Editing a minibinder against a Clostridium FadR/GntR regulator

The target is a FadR/GntR family transcriptional regulator from Clostridium. Its site is a mostly helical surface, with a hydrophobic patch bordered by charged side chains.

Target sequence: MKSLKEEKLYIKVVEEVKKEIMDGKLKPGDKLPPEREMAEMLEVSRASVREAMRALEVGGLVESKHGSGNFIRTDFSESLLEPLSLIFLLNDYSKNEIREMRSALAIQAALIASEKITTEEIDKLDKIIDIMRDSEDEELNRELDNEFHRTIILATDNVFINIIFSSISSLFKKSIKETRRGILLCAENKEKLNDIHKEIVEAFKEKNRSRLYDAMAKHSDIVCNVIGAEGYPL

Starting 73-residue minibinder: MDPRLRAVLERNGGPEARRAWLLFQVQFPSSDASDEERRRYLRARMPRATDEEIDVMLDAHDRELAARRAARR

Predicted structure:
């Protein structure tokens, strides 16, 4: 255990870095000064600076690149994964609860995205569904489905929606891998899903929130029913 | 499919290259991205592809975008 004084000093270093971020003086991708220089500038020990960098890295704000130093992160897509994983383990979560949260966020995110989505993003969604309709390549179809949802999430232009959805999706994906089975949709469910994807894209083109809500809700219902009916592990 | 494009995809991984080609078209659904952006994406997915092979893929992409634009009318 470290002395109470040393622990206080590293906390002050953390708060100084957070202040620089909040003031806009440190931006995503910026390299922090070397730990020795930070220790000099802030008049603290190198140990305090290392502890501060470790705390910031655990907090998802800083990335240590071996041999290159410490950087403000640019990609927060997995920043919440470890904290969420531990919280869910401590609460003995059900995998259905992860699916429910992901679905709720996806529906609301689509509604927000409909106000901001660009023609280029709609063209991307159109291209995705065209390829999925004609493809029997299940690995490609899975990647395209992920890209479809990611495109909608990015179209919200909301960094917090992006971070939370990406973290929950990574947690969901990890849970499925551990229980061993992705279950392929049968031909009937695949056709229904393709029709629902088309409705989602048409609703975006029309800027029709009610149609979009209904299509997104149908999408959530078919996914949940397939998983439950097939004994689909989370 | 353009025979030149087909040959390039076969030389650069066959099924995996075709998958990367389709995903590339998804990432660049319109002509707004620079040549350098598109080349960087293709190079990352097909690291052994030559500059000439990349040119074949960019030409095919340009034709696909033009054809898709014409079909929307």
């Amino acid at each position: 255990m470290k002395s109470l004084k040393e622990e206080k000093l590293y906390i002050k270093v953390v708060e100084e870095v957070k202040k620089e971020i909040m003031d806009g003086k440190l931006k995503p991708g910026d390299k922090l000064p070397p730990e020795r220089e930070m220790a000099e500038m802030l008049e603290v020990s190198r140990a305090s600076v290392r502890e501060a960098m470790r705390a910031l890295e655990v907090g998802g704000l800083v990335e240590s690149k071996h041999g290159s130093g410490n950087f403000i992160r640019t990609d927060f897509s997995e920043s919440l994964l470890e904290p969420l994983s531990l919280i869910f383990l401590l609460n003995d979560y059900s995998k259905n609860e992860i699916r429910e949260m992901r679905s709720a966020l996806a529906i609301q995110a689509a509604l927000i995205a409909s106000e901001k989505i660009t023609t280029e993003e709609i063209d991307k969604l159109d291209k995705i569904i065209d390829i999925m309709r004609d493809s029997e390549d299940e690995e490609l179809n899975r990647e395209l489905d992920n890209e479809f949802h990611r495109t909608i999430i990015l179209a919200t232009d909301n960094v917090f929606i992006n971070i939370i959805f990406s973290s929950i999706s990574s947690l969901f994906k990890k849970s499925i891998k551990e229980t061993r089975r992705g279950i392929l949709l049968c031909a009937e469910n695949k056709e229904k899903l393709n029709d629902i994807h088309k409705e989602i894209v048409e609703a975006f083109k029309e800027k029709n929130r009610s149609r979009l809500y209904d299509a997104m809700a149908k999408h959530s219902d078919i996914v949940c029913n397939v998983i439950g009916a097939e004994g689909y592990p989370l | 499919m353009d025979p030149r494009l087909r040959a390039v995809l076969e030389r650069n991984g066959g099924p995996e290259a075709r998958r990367a080609w389709l995903l590339f078209q998804v990432q660049f659904p319109s002509s707004d991205a620079s040549d350098e952006e598109r080349r960087r994406y293709l190079r990352a997915r097909m690291p052994r592809a030559t500059d000439e092979e990349i040119d074949v893929m960019l030409d095919a992409h340009d034709r696909e975008l033009a054809a898709r634009r014409a079909a929307r009318r």

The target's I128, I131, L140 and L144 form the patch. Around it lie acidic E120, D123, D137, E139, E143 and E147, and basic K124 and K127.

Nothing here is measured: all structures and effects on binding are a model's predictions. Every edit is to the binder, and each design is built from and compared with the template, the best design so far.

Problem: What comes of L to M at position 22 and D to V at position 32?

Solution: The ranking stays about level, so the template stands. On the binder's second helix, M22 keeps leucine's contact with target I131 and adds L140. In the following loop, V32 removes a negative charge near target E120. Both look helpful, yet bring no clear gain together.

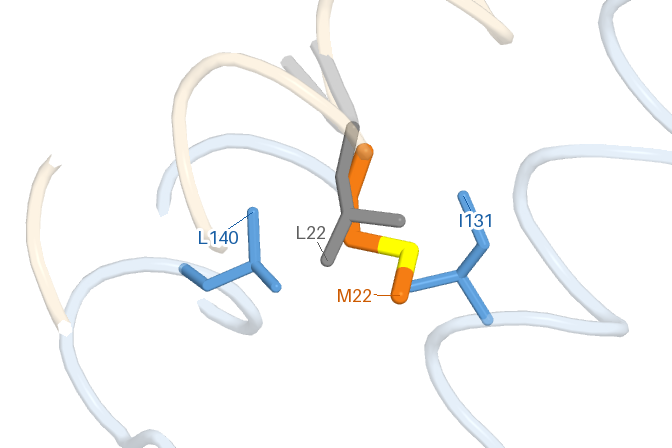
L to M at position 22 beside target I131 and L140, with the old side chain gray, the new one orange and target residues blue. Dashes in these pictures mark polar contacts in a single prediction; the discussion ignores those that don't recur across predictions.

Problem: How about L to Y at position 22, L to M at position 23 and S to K at position 30?

Solution: This design ranks better and becomes the template. Y22 spans target I131 and L140, while M23 keeps L144 and trades L140 and E143 for E147. Where serine only grazed target E120, K30 rests against it and forms a salt bridge with D123. Lysine plausibly suits that acidic edge, though no edit can claim the gain alone.

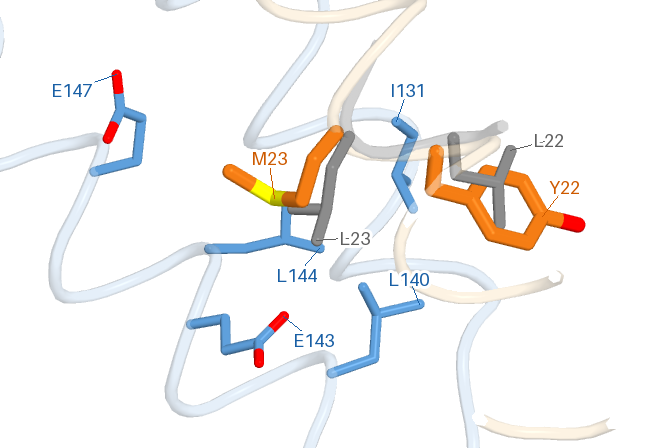
L to Y at position 22 and L to M at position 23, with target I131, L140, L144 and E147.

Problem: What follows from Q to E at position 25 and R to T at position 72?

Solution: The rank hardly moves, and neither edit is kept. E25 still lies against target K127 but lacks glutamine's hydrogen bond. On the binder's fourth helix, T72 gives up a salt bridge to target D123. Neither bond appears essential.

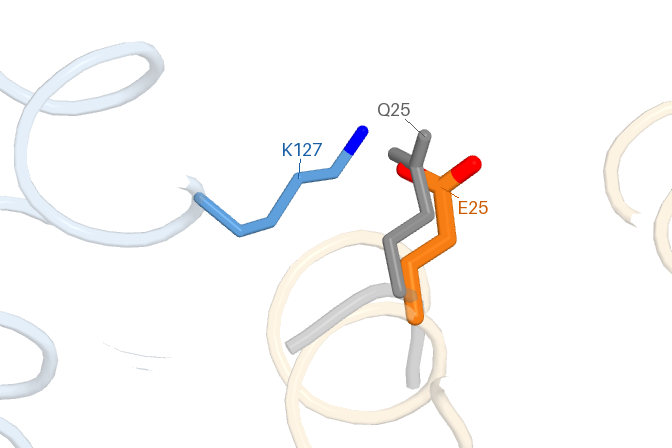
Q to E at position 25, beside target K127.

Problem: What do M to N at position 23 and E to D at position 64 do?

Solution: The design ranks far worse, and has no reliable placement on the target. In the template, M23 touches target L144 and E147, and E64 on the fourth helix pairs with K127. Both replacements are shorter, and polar asparagine may cover leucine poorly.

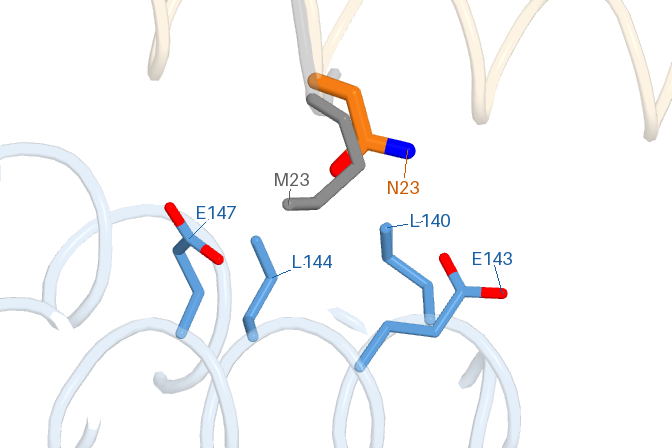
M to N at position 23, near target L144 and E147.

Problem: What about R to L at position 19, Q to F at position 27 and P to A at position 29?

Solution: It ranks far worse, with its position uncertain. Leucine cannot reproduce R19's salt bridges to target D137 and E139, nor phenylalanine Q27's hydrogen bonds to K124 and E147. Alanine also offers less surface than proline to target D123 and K124. Any of these could contribute.

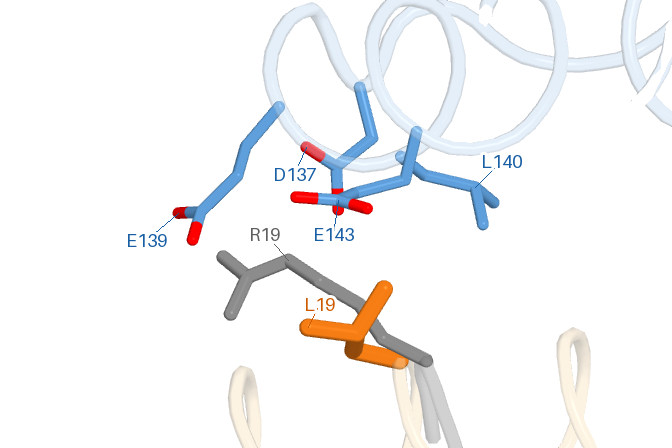
R to L at position 19, near target D137, E139 and L140.

Problem: How do M to S at position 23 and P to K at position 29 fare?

Solution: They rank far worse, and no trustworthy complex emerges. Serine is probably too small to replace methionine against target L144, while lysine brings a positive charge to where proline met target K124.

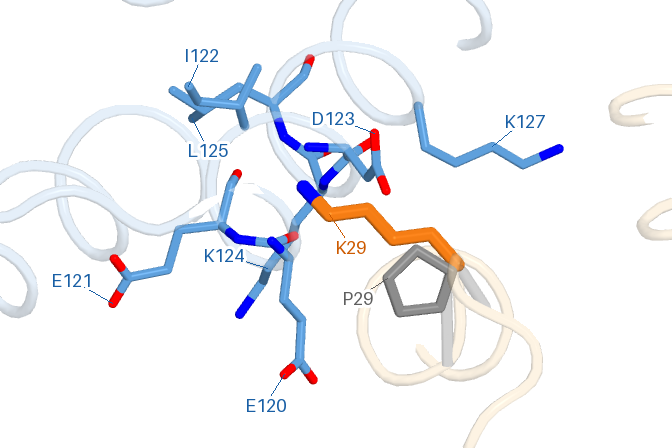
P to K at position 29, overlaid on the template's pose near target D123, K124 and K127.

Problem: What happens with P to W at position 29 and E to D at position 64?

Solution: The pair ranks better and is carried forward. Proline lay against target D123 and K124; tryptophan lies against D123 and K127, where its broad ring may suit lysine's hydrocarbon stem. The gain comes despite losing position 64's salt bridge and Q25's hydrogen bond to target K127, and Q27's hydrogen bond to K124. Since D64 is tolerated here, N23 looks the likelier cause of the earlier drop.

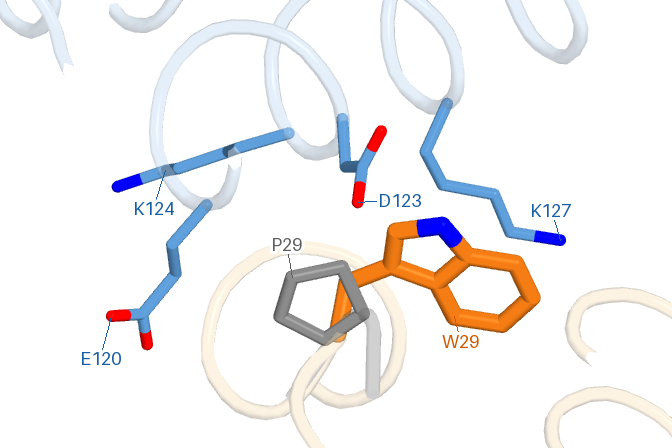
P to W at position 29, with target D123, K124 and K127.

Problem: Where do Y to E at position 22 and M to F at position 23 lead?

Solution: The result ranks far worse and cannot be placed with confidence. Glutamate puts a charge where tyrosine covered hydrophobic target I131 and L140. Rigid phenylalanine may also fit poorly where flexible M23 now touches target L140, E143, L144 and E147.

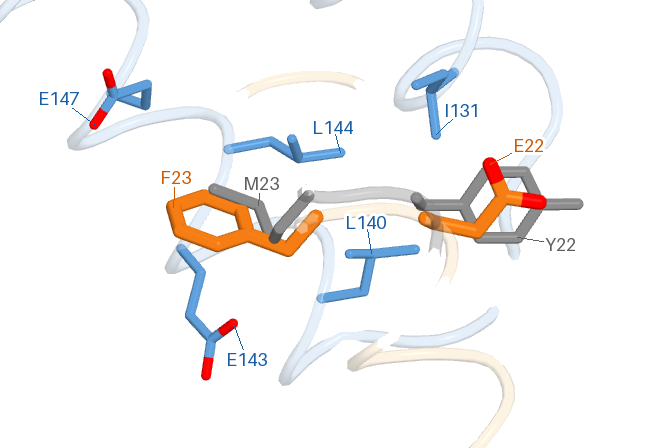
Y to E at position 22 and M to F at position 23, near target I131, L140 and L144.

Problem: What if M to N at position 23 joins V to R at position 26?

Solution: This ranks far worse, leaving the binding geometry unresolved. V26 sits against target K124 and I128, so arginine could crowd the site and repel the lysine. N23 is already suspect, so the blame cannot be divided.

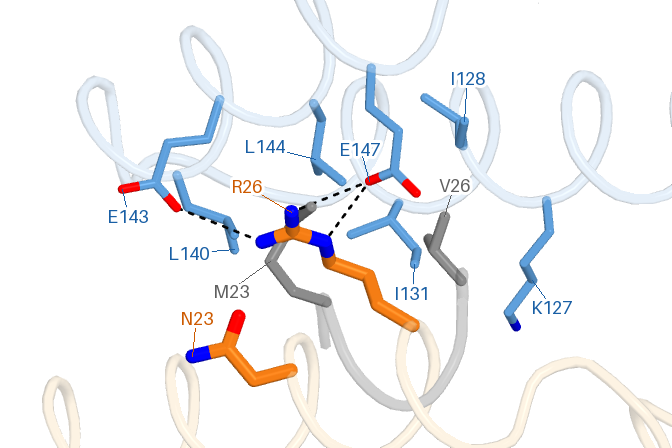
M to N at position 23 and V to R at position 26, near target K127, I128 and L144.

Problem: What is the effect of R to F at position 19 and Y to F at position 22?

Solution: The design ranks far worse, without a dependable pose. Position 22 loses only a hydroxyl, whereas position 19 loses the charge that pairs with target D137. The latter is the larger chemical change, but it is not isolated.

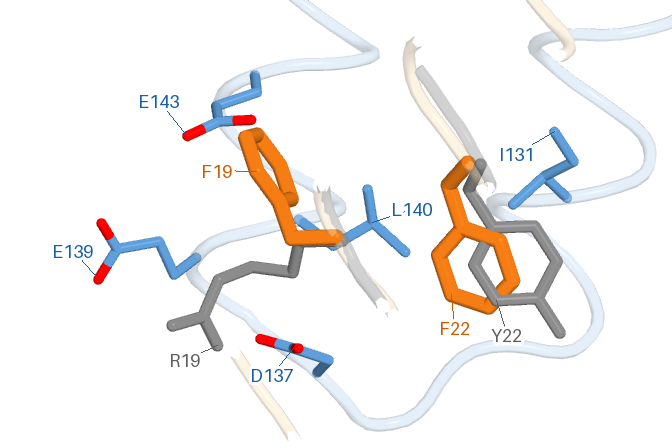
R to F at position 19 and Y to F at position 22, overlaid on the template's pose near target I131, D137 and L140.

Problem: How about M to K at position 23 and R to G at position 72?

Solution: Together they rank far worse. K23 forms a salt bridge with target E143 but gives up methionine's packing, including on L140 and L144. G72 loses target D123 and Q27 its hydrogen bond to E147, while target K127 gains a partner in binder D64 and a like-charged neighbor in R68. New salt bridges apparently do not repay these costs.

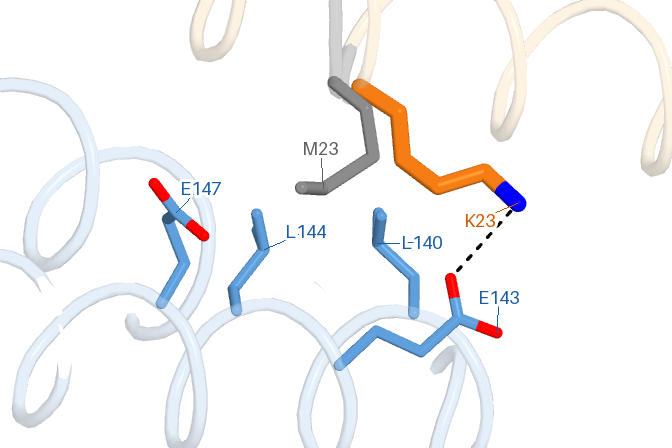
M to K at position 23, with target L140, E143 and L144.

Problem: What do R to M at position 19 and K to R at position 30 bring?

Solution: The design ranks worse. R30 forms salt bridges with target E120 and D123, where lysine only leaned on E120. M19, however, loses the bridge to target D137 and shifts toward E143, and M23 leaves L140 and L144. Those losses seem to outweigh the loop's gains.

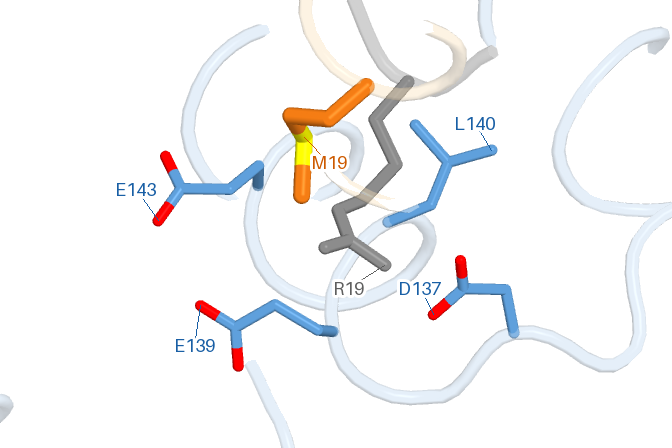
R to M at position 19, with target D137, E139, L140 and E143.

Problem: What comes of R to K at position 19 and Y to M at position 22?

Solution: It ranks far worse, and its placement is doubtful. Lysine keeps the charge, so arginine's reach toward target D137 may matter, or tyrosine's ring over I131 and L140. M22 was tolerated in the first design, which points tentatively to position 19.

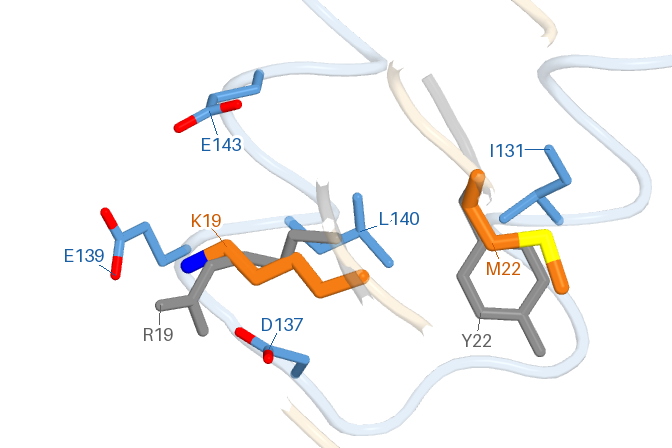
R to K at position 19 and Y to M at position 22, near target I131, D137 and L140.

Problem: And R to M at position 19 with Y to T at position 22?

Solution: This combination ranks far worse. M19 again loses target D137, while T22 still touches I131 and L140. Binder V26 shifts its packing from target K124 to L144 and E147, and Q25 leaves K127, suggesting that the helix settles differently.

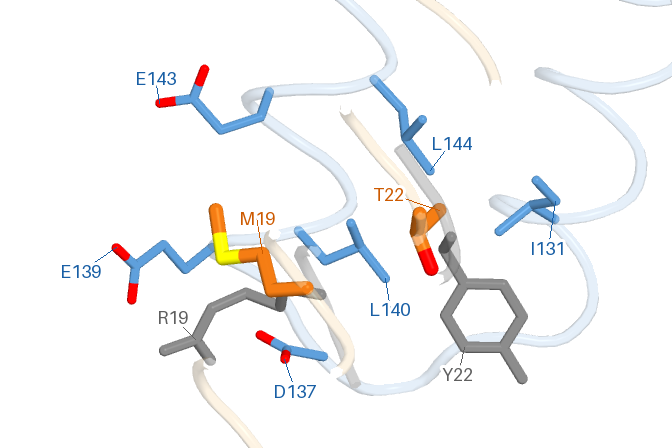
R to M at position 19 and Y to T at position 22, with target I131, D137 and L140.

Problem: How do R to L at position 19, M to L at position 23 and V to R at position 26 fare?

Solution: They rank far worse, with no convincing arrangement on the target. Leucine cannot pair with target D137, branched L23 may fit differently against L144, and R26 may be too large for valine's place beside I128.

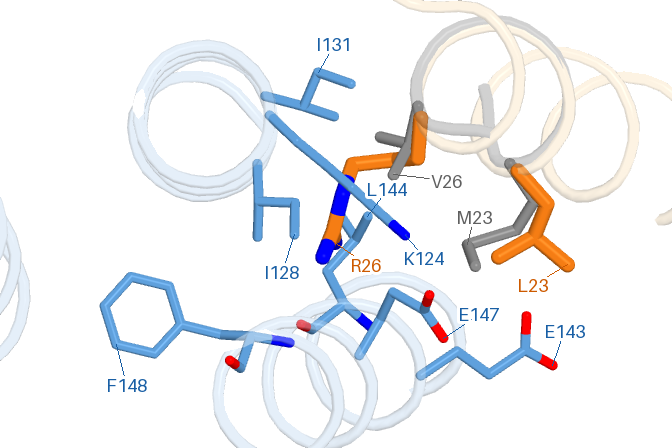
M to L at position 23 and V to R at position 26, overlaid on the template's pose near target K124, I128 and L144.

Problem: What happens with R to A at position 68 and R to A at position 72?

Solution: The design ranks better and is the new template. On the fourth helix, R68 only brushed target D123 and R72 formed a salt bridge with it; neither alanine keeps a stable contact. K30 now rests on D123 and Q27 regains its hydrogen bond to target K124, though M23 loses L140. Trimming the arginines may let the loop settle, but the contacts do not clearly explain the gain.

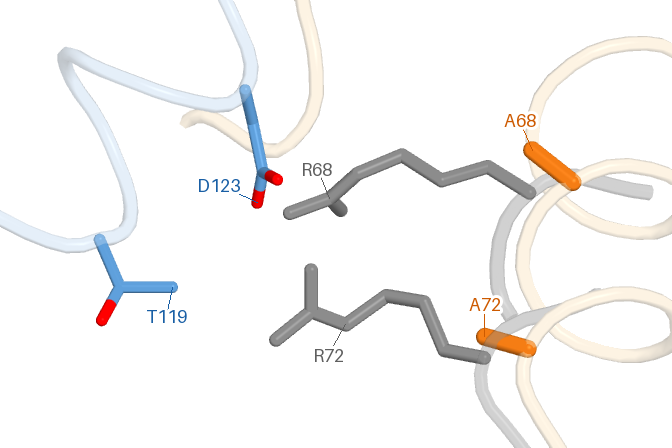
R to A at positions 68 and 72, near target T119 and D123.

Problem: What about M to L at position 23 and W to P at position 29?

Solution: Restoring these starting residues ranks far worse. L23 touches target E143 instead of L144 and E147, P29 trades target K127 for K124, and V26 loses K124. This supports methionine and tryptophan as a pair without separating them.

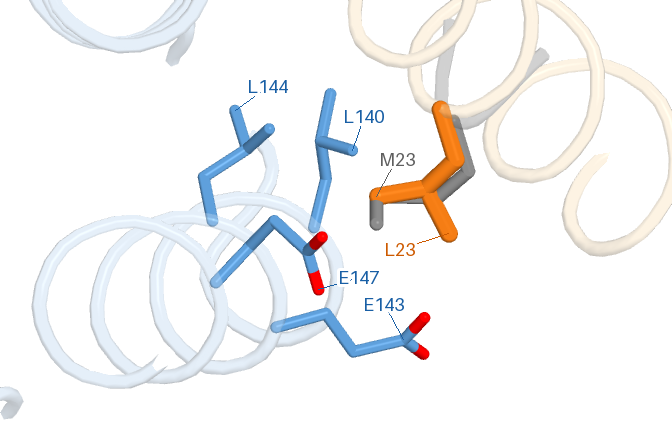
M to L at position 23, with target E143, L144 and E147.

The best design is the template with alanines at 68 and 72, which also carries Y22, M23, W29, K30 and D64. It ranks far better than the start, and its interface is predicted with confidence.

Final sequence: MDPRLRAVLERNGGPEARRAWYMFQVQFWKSDASDEERRRYLRARMPRATDEEIDVMLDAHDRDLAAARAAAR

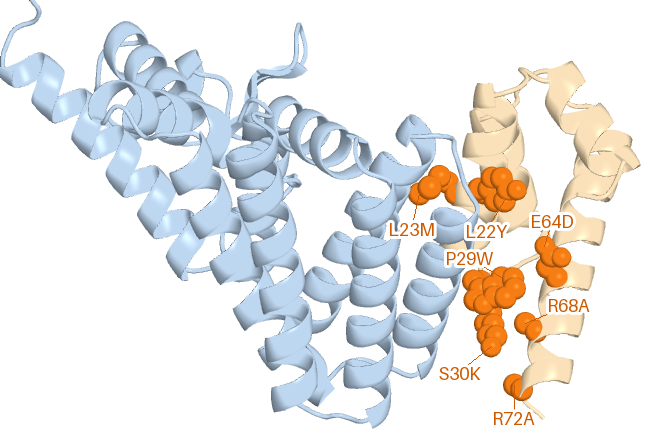
The final complex, with the target pale blue, the binder pale orange and side chains that differ from the start as orange spheres.

The predictions favor an interface carried by the binder's second helix and the following loop. At its center, they favor tyrosine at 22 over target I131 and L140, flexible methionine at 23 against L144, and compact valine at 26 beside I128. Around the rim, they favor arginine at 19 for target D137 and E139, hydrogen-bonding glutamine at 27 for K124 and E147, a broad tryptophan at 29 against D123 and K127, and lysine at 30 near D123. Salt bridges from the fourth helix appear dispensable.

The edits to avoid are replacing R19 or M23, putting an acidic or small residue at 22, and adding positive charge at 26 or 29. Each appears only alongside other edits, so these warnings are inferences from the predicted rankings.